# Mutating a minibinder against a DUF4352 protein

The target is a DUF4352 domain-containing protein from Arenimonas fontis.

Target sequence: MARTRGFAVTGASYGYDTHPQTGQRRPYLDIEFRNESQLDIERLWVQVTLRSGGEPWLAQVFNFPVSGGLAAGAEGSARLTPQPGSDWDMKAPPEGQAVRAEVVPFALRTKSAETLLLEGALRPDLADKLPLE

Starting binder sequence: MRRRYFELDPKSPEEGIPGSKRLIQLIAGVLPDEEVIVAYNLHRPGKPPRRVWMRFYRREDGRLVVRFSRRPP

Modelled complex:
Amino acid sequence: MARTRGFAVTGASYGYDTHPQTGQRRPYLDIEFRNESQLDIERLWVQVTLRSGGEPWLAQVFNFPVSGGLAAGAEGSARLTPQPGSDWDMKAPPEGQAVRAEVVPFALRTKSAETLLLEGALRPDLADKLPLE
Amino acid sequence: MRRRYFELDPKSPEEGIPGSKRLIQLIAGVLPDEEVIVAYNLHRPGKPPRRVWMRFYRREDGRLVVRFSRRPP
Repeated sequence: MARTRGFAVTGASYGYDTHPQTGQRRPYLDIEFRNESQLDIERLWVQVTLRSGGEPWLAQVFNFPVSGGLAAGAEGSARLTPQPGSDWDMKAPPEGQAVRAEVVPFALRTKSAETLLLEGALRPDLADKLPLE
Repeated sequence: MRRRYFELDPKSPEEGIPGSKRLIQLIAGVLPDEEVIVAYNLHRPGKPPRRVWMRFYRREDGRLVVRFSRRPP
């Protein structure tokens, strides 16, 4: 379970949907989390590392609103899907191996429009992914 | 409140994100009575670079905040 001070990712599940018209299998990542920041949160930034067969396969940053906001102490969930043209969209997973996700939150947007950086998760490869808006 | 100002500019395309290691070092060093301002040239595809000022400071509870500005401080 990935935990950063003030926000915890409590679950991550990788799966597939079948497109109803083409039959194509499309991956998704469901994440569960708990807001431990004592602040009302409306947007979350996470770094996702996908592993297959124990080896890193893909890494990507996602940012997304939490629908309706996430009150202090509340739990929430989100479904992440491949962005068109991204590596995750274009690459098949290694054959025959389960995919596991590591999900690390690194920034939060509060309802008061403050952007909080989760210092324990910041690394140099995240510098250009900081919330610039 | 004490204000400190830094400039981050790209030096080489092969370094990837210019100044990224220095940025992490600067924000890790932000003190409770301090505002650290970092100027950065944002490159966007098909558009001229746009200058951005990032302001880093700590809340009373110690949490690190970033704010962006398109105007010099």

All structures here are computed rather than measured, so read every effect on binding as a prediction.

## Mutant 1

Problem: The starting binder, the current lead, receives F56V and R59T in strand 3. F56 rests against target L117, while R59 touches target L39 and forms a salt bridge with target E114. Does this mutant retain less predicted affinity?

Solution: Yes, it retains less. It cannot be placed reliably on the target. Lost aromatic packing, lost charge pairing or both may be responsible.

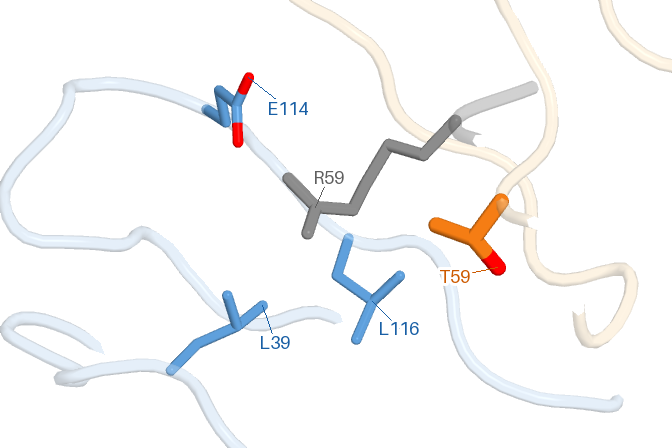
R59T near target L39, E114 and L116, with the old side chain gray, the new one orange and target residues blue. Each close-up shows one of several predicted models, with close polar atoms joined by dashes; the text counts only contacts that most of the models share.

## Mutant 2

Problem: V52I enlarges a strand 3 residue with no consistent target contact. Would this be a stronger or weaker candidate for binding?

Solution: Far weaker, the prediction suggests. No dependable binding arrangement emerges, and the contacts do not explain why.

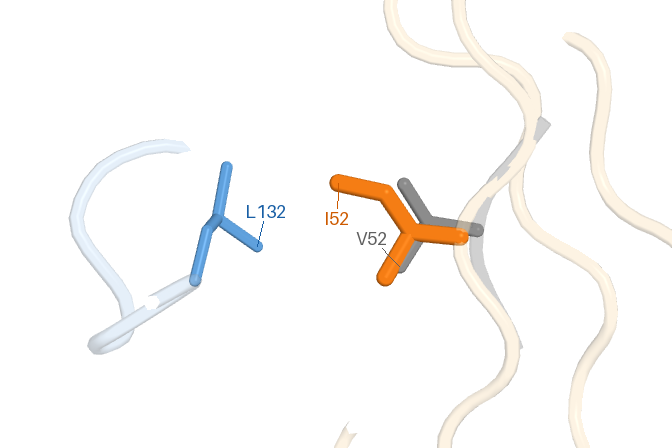
V52I, overlaid on the earlier pose, near target L132.

## Mutant 3

Problem: Binder R63, in strand 4, lies against target S37 and L116 and hydrogen-bonds to the S37 backbone. Does R63K weaken or strengthen predicted binding?

Solution: Neither; it holds about steady, and the current lead stays. Lysine keeps both packing contacts without the hydrogen bond, suggesting that bond is dispensable.

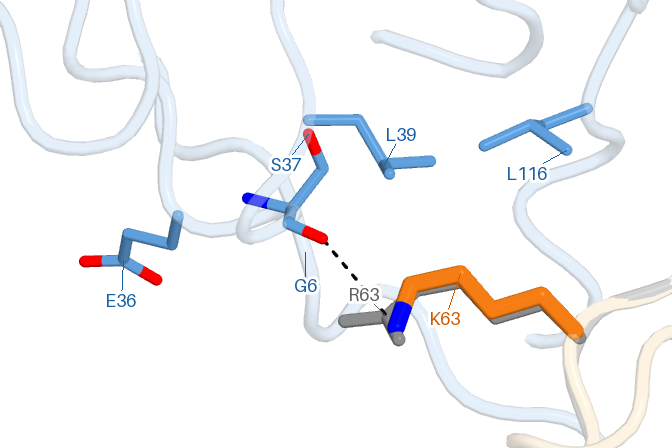
R63K beside target S37, L39 and L116.

## Mutant 4

Problem: Binder R58 (strand 3) forms a salt bridge with target E119. Binder L64 (strand 4) touches target L117 and E119 and pairs backbones with L117. Is it correct that R58E with L64Y outperforms the current lead in predicted binding?

Solution: No; it greatly underperforms, with no reliable placement. Glutamate may repel target E119 and tyrosine may crowd the paired strands, but their effects cannot be separated.

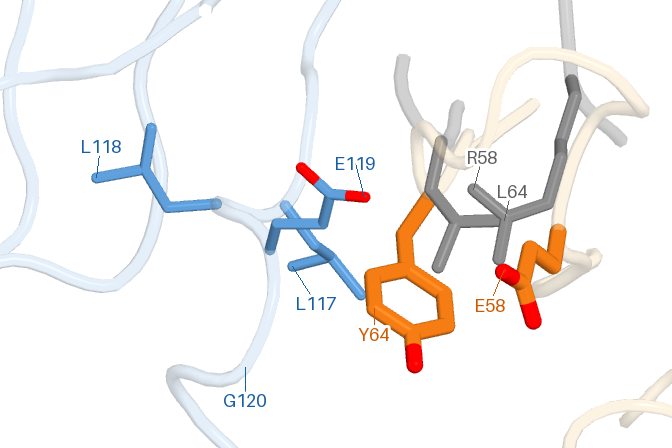
R58E and L64Y near target L117, L118 and E119.

## Mutant 5

Problem: R63F puts an aromatic ring where the binder's arginine meets target S37 and L116. Does it enhance predicted binding?

Solution: Yes, it does, and this becomes the current lead. The ring gives up the hydrogen bond but contacts target R5 and L39 as well as S37 and L116. A broad nonpolar face probably suits these leucines better than a charged tip.

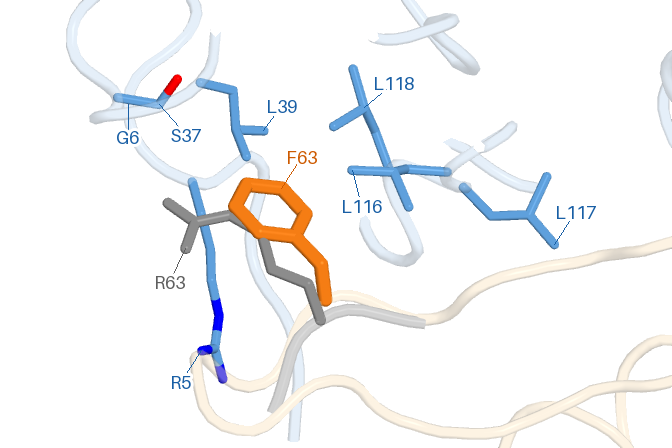
R63F among target R5, S37, L39 and L116.

## Mutant 6

Problem: S20R and V52I come together. Binder S20 (helix 1) grazes target P124, A127 and D128, while binder V52 has no regular partner. Does predicted binding go up, go down or stay flat?

Solution: Up, and both mutations join the current lead. R20 lies along target P124 and A127 and forms a salt bridge with D128. I52 brushes target L132, and binder Y40 gains a hydrogen bond to target D128. Since V52I alone fares badly in the starting binder, arginine's reach may drive the gain, though S20R is not tested alone.

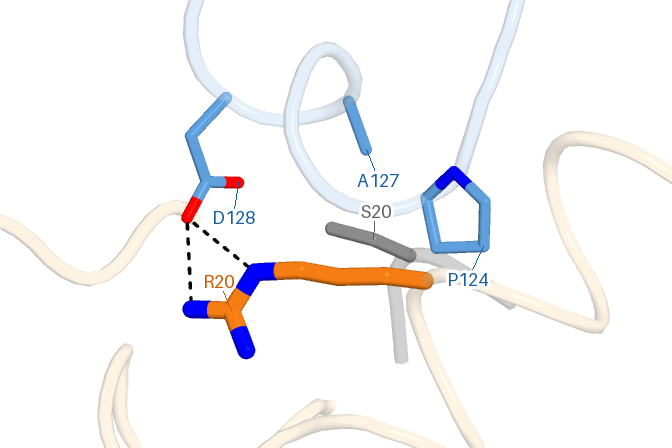
S20R beside target P124, A127 and D128.

## Mutant 7

Problem: Binder V66, in strand 4, pairs backbones with target T115 and nestles against T115 and L117. Does V66I retain less predicted affinity than the current lead?

Solution: Yes, far less. The backbone bond and target L117 contact survive, but packing against T115 disappears and the binder shifts. This site may lack room for another methyl group.

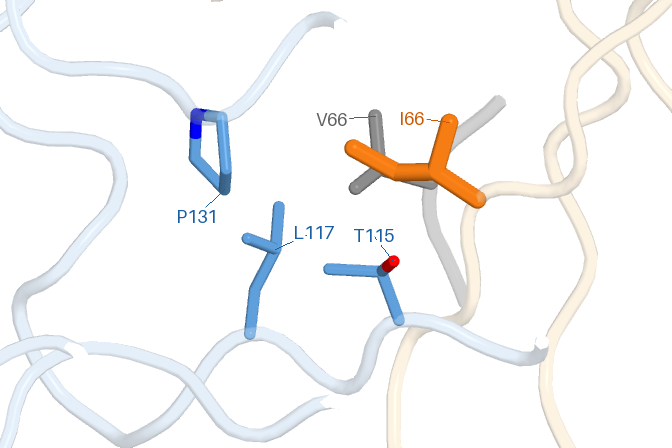
V66I near target T115, L117 and P131.

## Mutant 8

Problem: Binder R59 pairs with target E114 and touches L116, while binder F63 covers target S37, L39 and L116. Would R59L with F63V make a stronger or weaker candidate?

Solution: Much weaker, as modelled. The binder shifts, L59 has no lasting contact, and V63 keeps only target L116. Losing the salt bridge and the ring's coverage could both contribute.

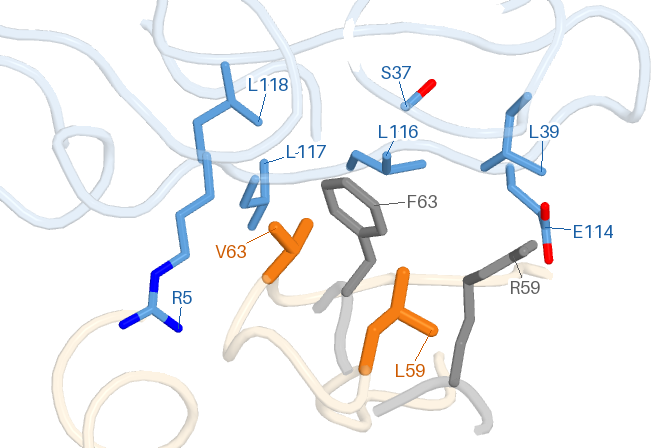
R59L and F63V near target S37, L39, E114 and L116.

## Mutant 9

Problem: Binder M54, in strand 3, only just reaches target L130. Does M54F weaken or strengthen predicted binding?

Solution: It weakens it sharply. The ring engages target L130 and L132, but binder L23 loses target A127 and binder F68 loses target P131. A rigid ring may disturb neighbours that flexible methionine accommodates.

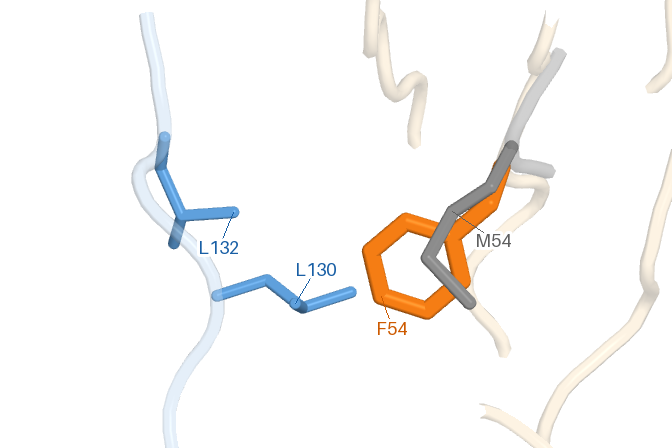
M54F beside target L130 and L132.

## Mutant 10

Problem: Binder Y57, in strand 3, brushes target E114. Is it correct that Y57R outperforms the current lead in predicted binding?

Solution: No; it underperforms. R57 forms a salt bridge with target E114, but the binder moves and its helix loses contacts with target A127 and L117. The new charge pair apparently fails to repay that cost.

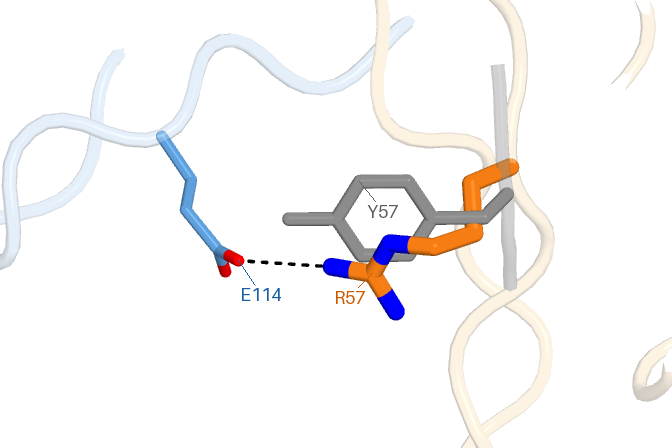
Y57R beside target E114.

## Mutant 11

Problem: Binder Y40, in strand 2, hydrogen-bonds to target D128. Does Y40H enhance predicted binding?

Solution: No, it reduces it. H40 finds no consistent partner, and binder R20 loses its salt bridge to target D128. Histidine is probably too short to replace tyrosine here.

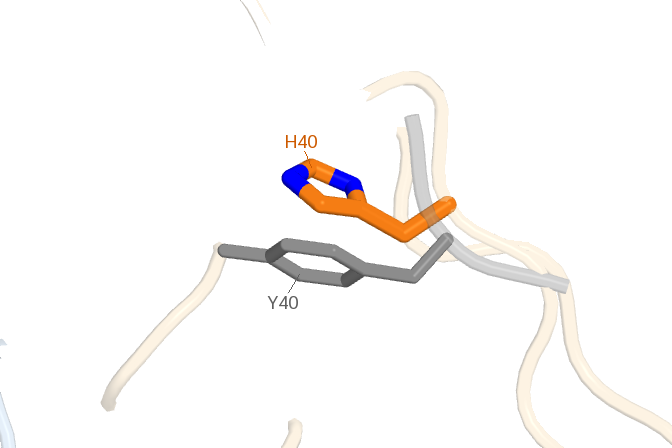
Y40H, with the old binder overlaid on the new pose and no target residue near enough to draw.

## Mutant 12

Problem: R59F accompanies G62M. Binder R59 engages target E114 and L116, while binder G62 (strand 4) skims target E119. Is predicted binding up, down or flat?

Solution: Down. The binder shifts, and M62 meets target L116 and L118 while F59 makes no stable contact. The lost salt bridge, the added bulk at position 62 or both may outweigh the new packing.

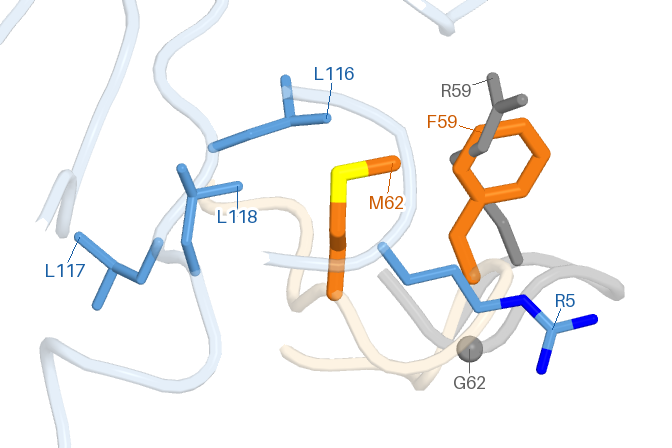
G62M and R59F near target R5, L116 and L118, with the old binder overlaid on the new pose.

## Mutant 13

Problem: Binder L42, in strand 2, sits against target D128 and L132. Does L42K retain less predicted affinity than the current lead?

Solution: Yes, it retains less. Lysine trades those contacts for a salt bridge with target E133, and the binder's helix loses some packing. Nonpolar contact seems more useful here than charge pairing.

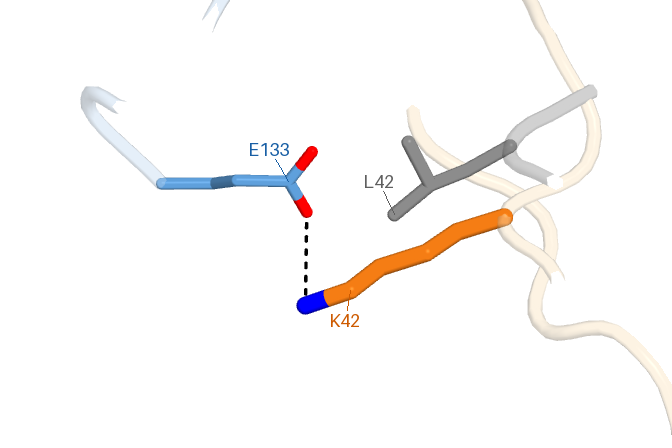
L42K near target E133, with the old binder overlaid on the new pose.

## Mutant 14

Problem: Y57H puts a smaller ring where the binder's tyrosine grazes target E114. Would this be a stronger or weaker candidate?

Solution: Weaker, by prediction. H57 still only grazes E114, while binder L23 loses target A127 and binder R59 loses target L116. With arginine also unfavorable here, tyrosine may support the interface indirectly.

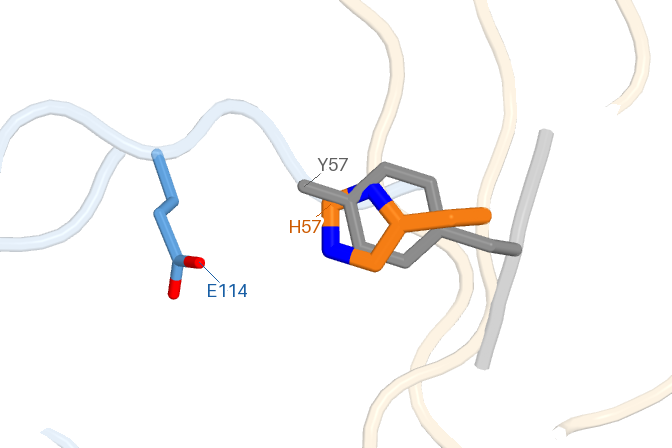
Y57H beside target E114.

## Mutant 15

Problem: Binder V36, in strand 2, makes no sustained target contact. Does V36L weaken or strengthen predicted binding?

Solution: It weakens it. L36 also stays off the target, yet binder Y40 and L42 both lose target D128. Leucine may alter the binder's internal packing and displace this strand.

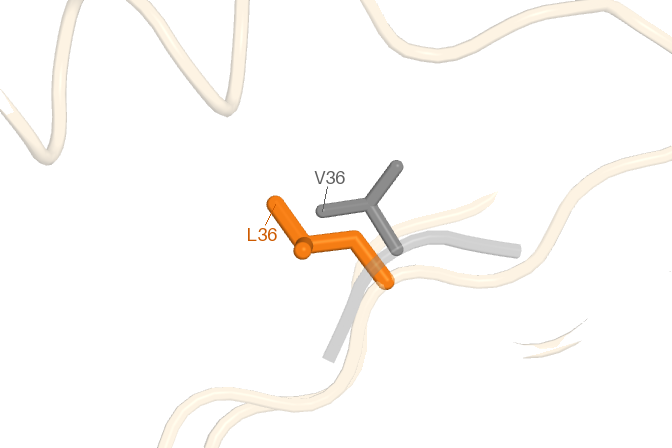
V36L, with no target residue near enough to draw.

## Mutant 16

Problem: Binder F68, in strand 4, lies against target L130, P131 and L132. Is it correct that F68L outperforms the current lead in predicted binding?

Solution: Correct; it does, and becomes the current lead. L68 keeps target L130 and L132 and adds a backbone hydrogen bond with target E133. Binder L23, Y40 and F56 gain target P124, A127 and L126 respectively, although binder R20 loses its salt bridge. The smaller side chain may let the backbones settle closer.

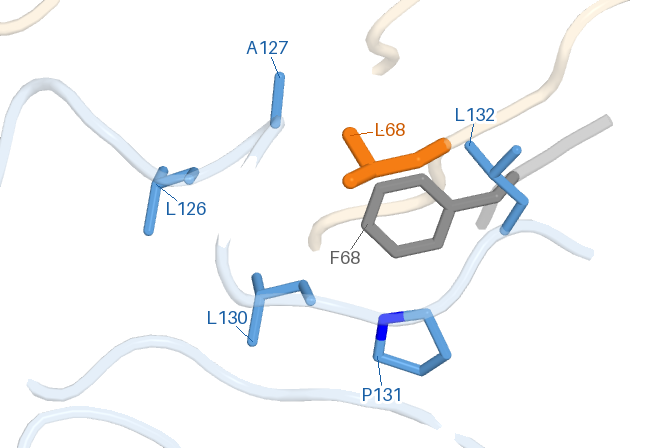
F68L near target L130, P131 and L132.

## Mutant 17

Problem: Binder A28, in helix 1, lightly contacts target L122. Does A28E enhance predicted binding?

Solution: No, it is essentially unaltered, and the mutation is not kept. Glutamate leans against target L122 but gains no charge partner, which may explain the lack of benefit.

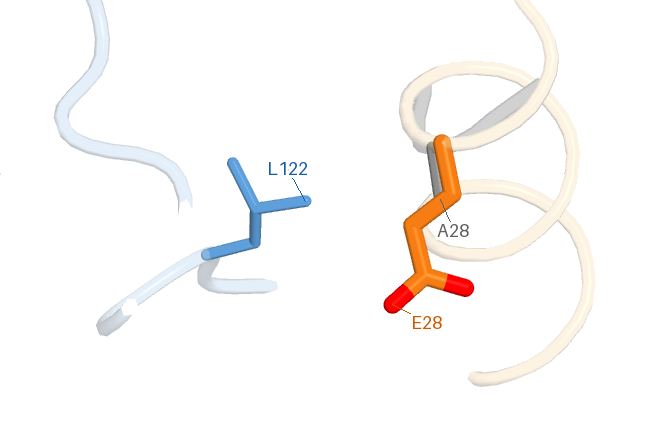
A28E beside target L122.

## Mutant 18

Problem: The backbone of binder G62 now hydrogen-bonds to target R5. With G62A, is predicted binding up, down or flat?

Solution: Down, steeply. Alanine contacts target L116 and L118, and the binder docks differently. As the methionine mutant also moves, this position may need glycine's small size or backbone freedom.

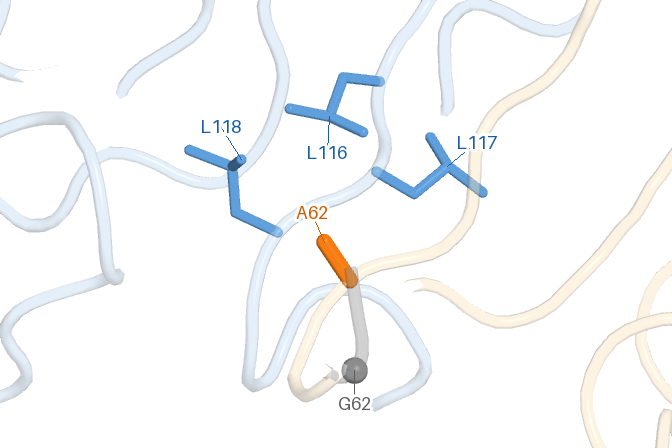
G62A near target L116, L117 and L118, with the old binder overlaid on the new pose.

## Mutant 19

Problem: Binder L42 now rests against target A127. Does L42R retain less predicted affinity than the current lead?

Solution: Yes, it retains less. Arginine makes only glancing contact with target A127, D128 and L132. Like lysine, it seems a poor substitute for compact, nonpolar leucine.

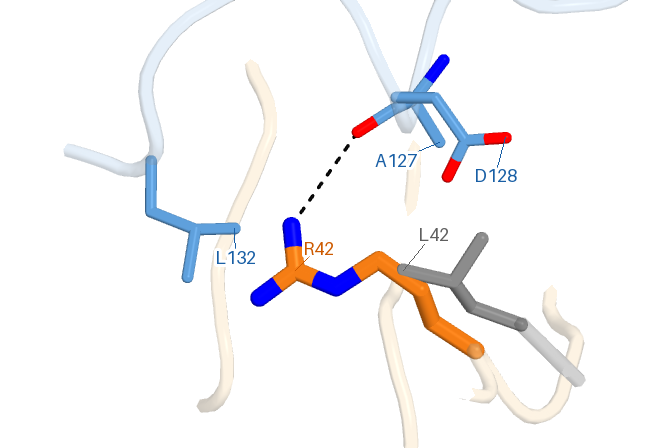
L42R near target A127, D128 and L132.

## What the target wants from a binder

The best design is mutant 16, carrying S20R, V52I, R63F and F68L. It is predicted to bind far better than the start, with a confidently modelled interface.

Final sequence: MRRRYFELDPKSPEEGIPGRKRLIQLIAGVLPDEEVIVAYNLHRPGKPPRRIWMRFYRREDGFLVVRLSRRPP

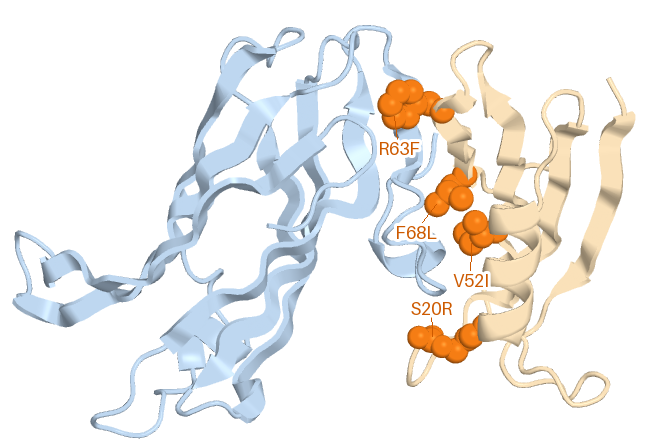
The final complex, with the target pale blue, the binder pale orange and the mutated side chains as orange spheres.

The predictions favor a binder whose strand 4 pairs backbones with target L117, T115 and E133 through positions 64, 66 and 68. Along that strand, they prefer glycine at 62, an aromatic ring at 63, valine at 66 and leucine at 68.

Around this strand, binder Y40 and L42 cover target A127, binder F56 meets target L117 and L126, and helix positions 20, 23, 24 and 27 lie against target L122 to P124. Binder R58 and R59 supply positive charges for target E119 and E114, though they are only replaced alongside other mutations, so their individual value is uncertain.

The predictions disfavor extra bulk at binder positions 36, 54, 62 and 66, positive charge at 42, and the tested replacements for tyrosine at 40 and 57. A new salt bridge or nonpolar contact appears to be a poor trade when it unsettles the rest of the interface.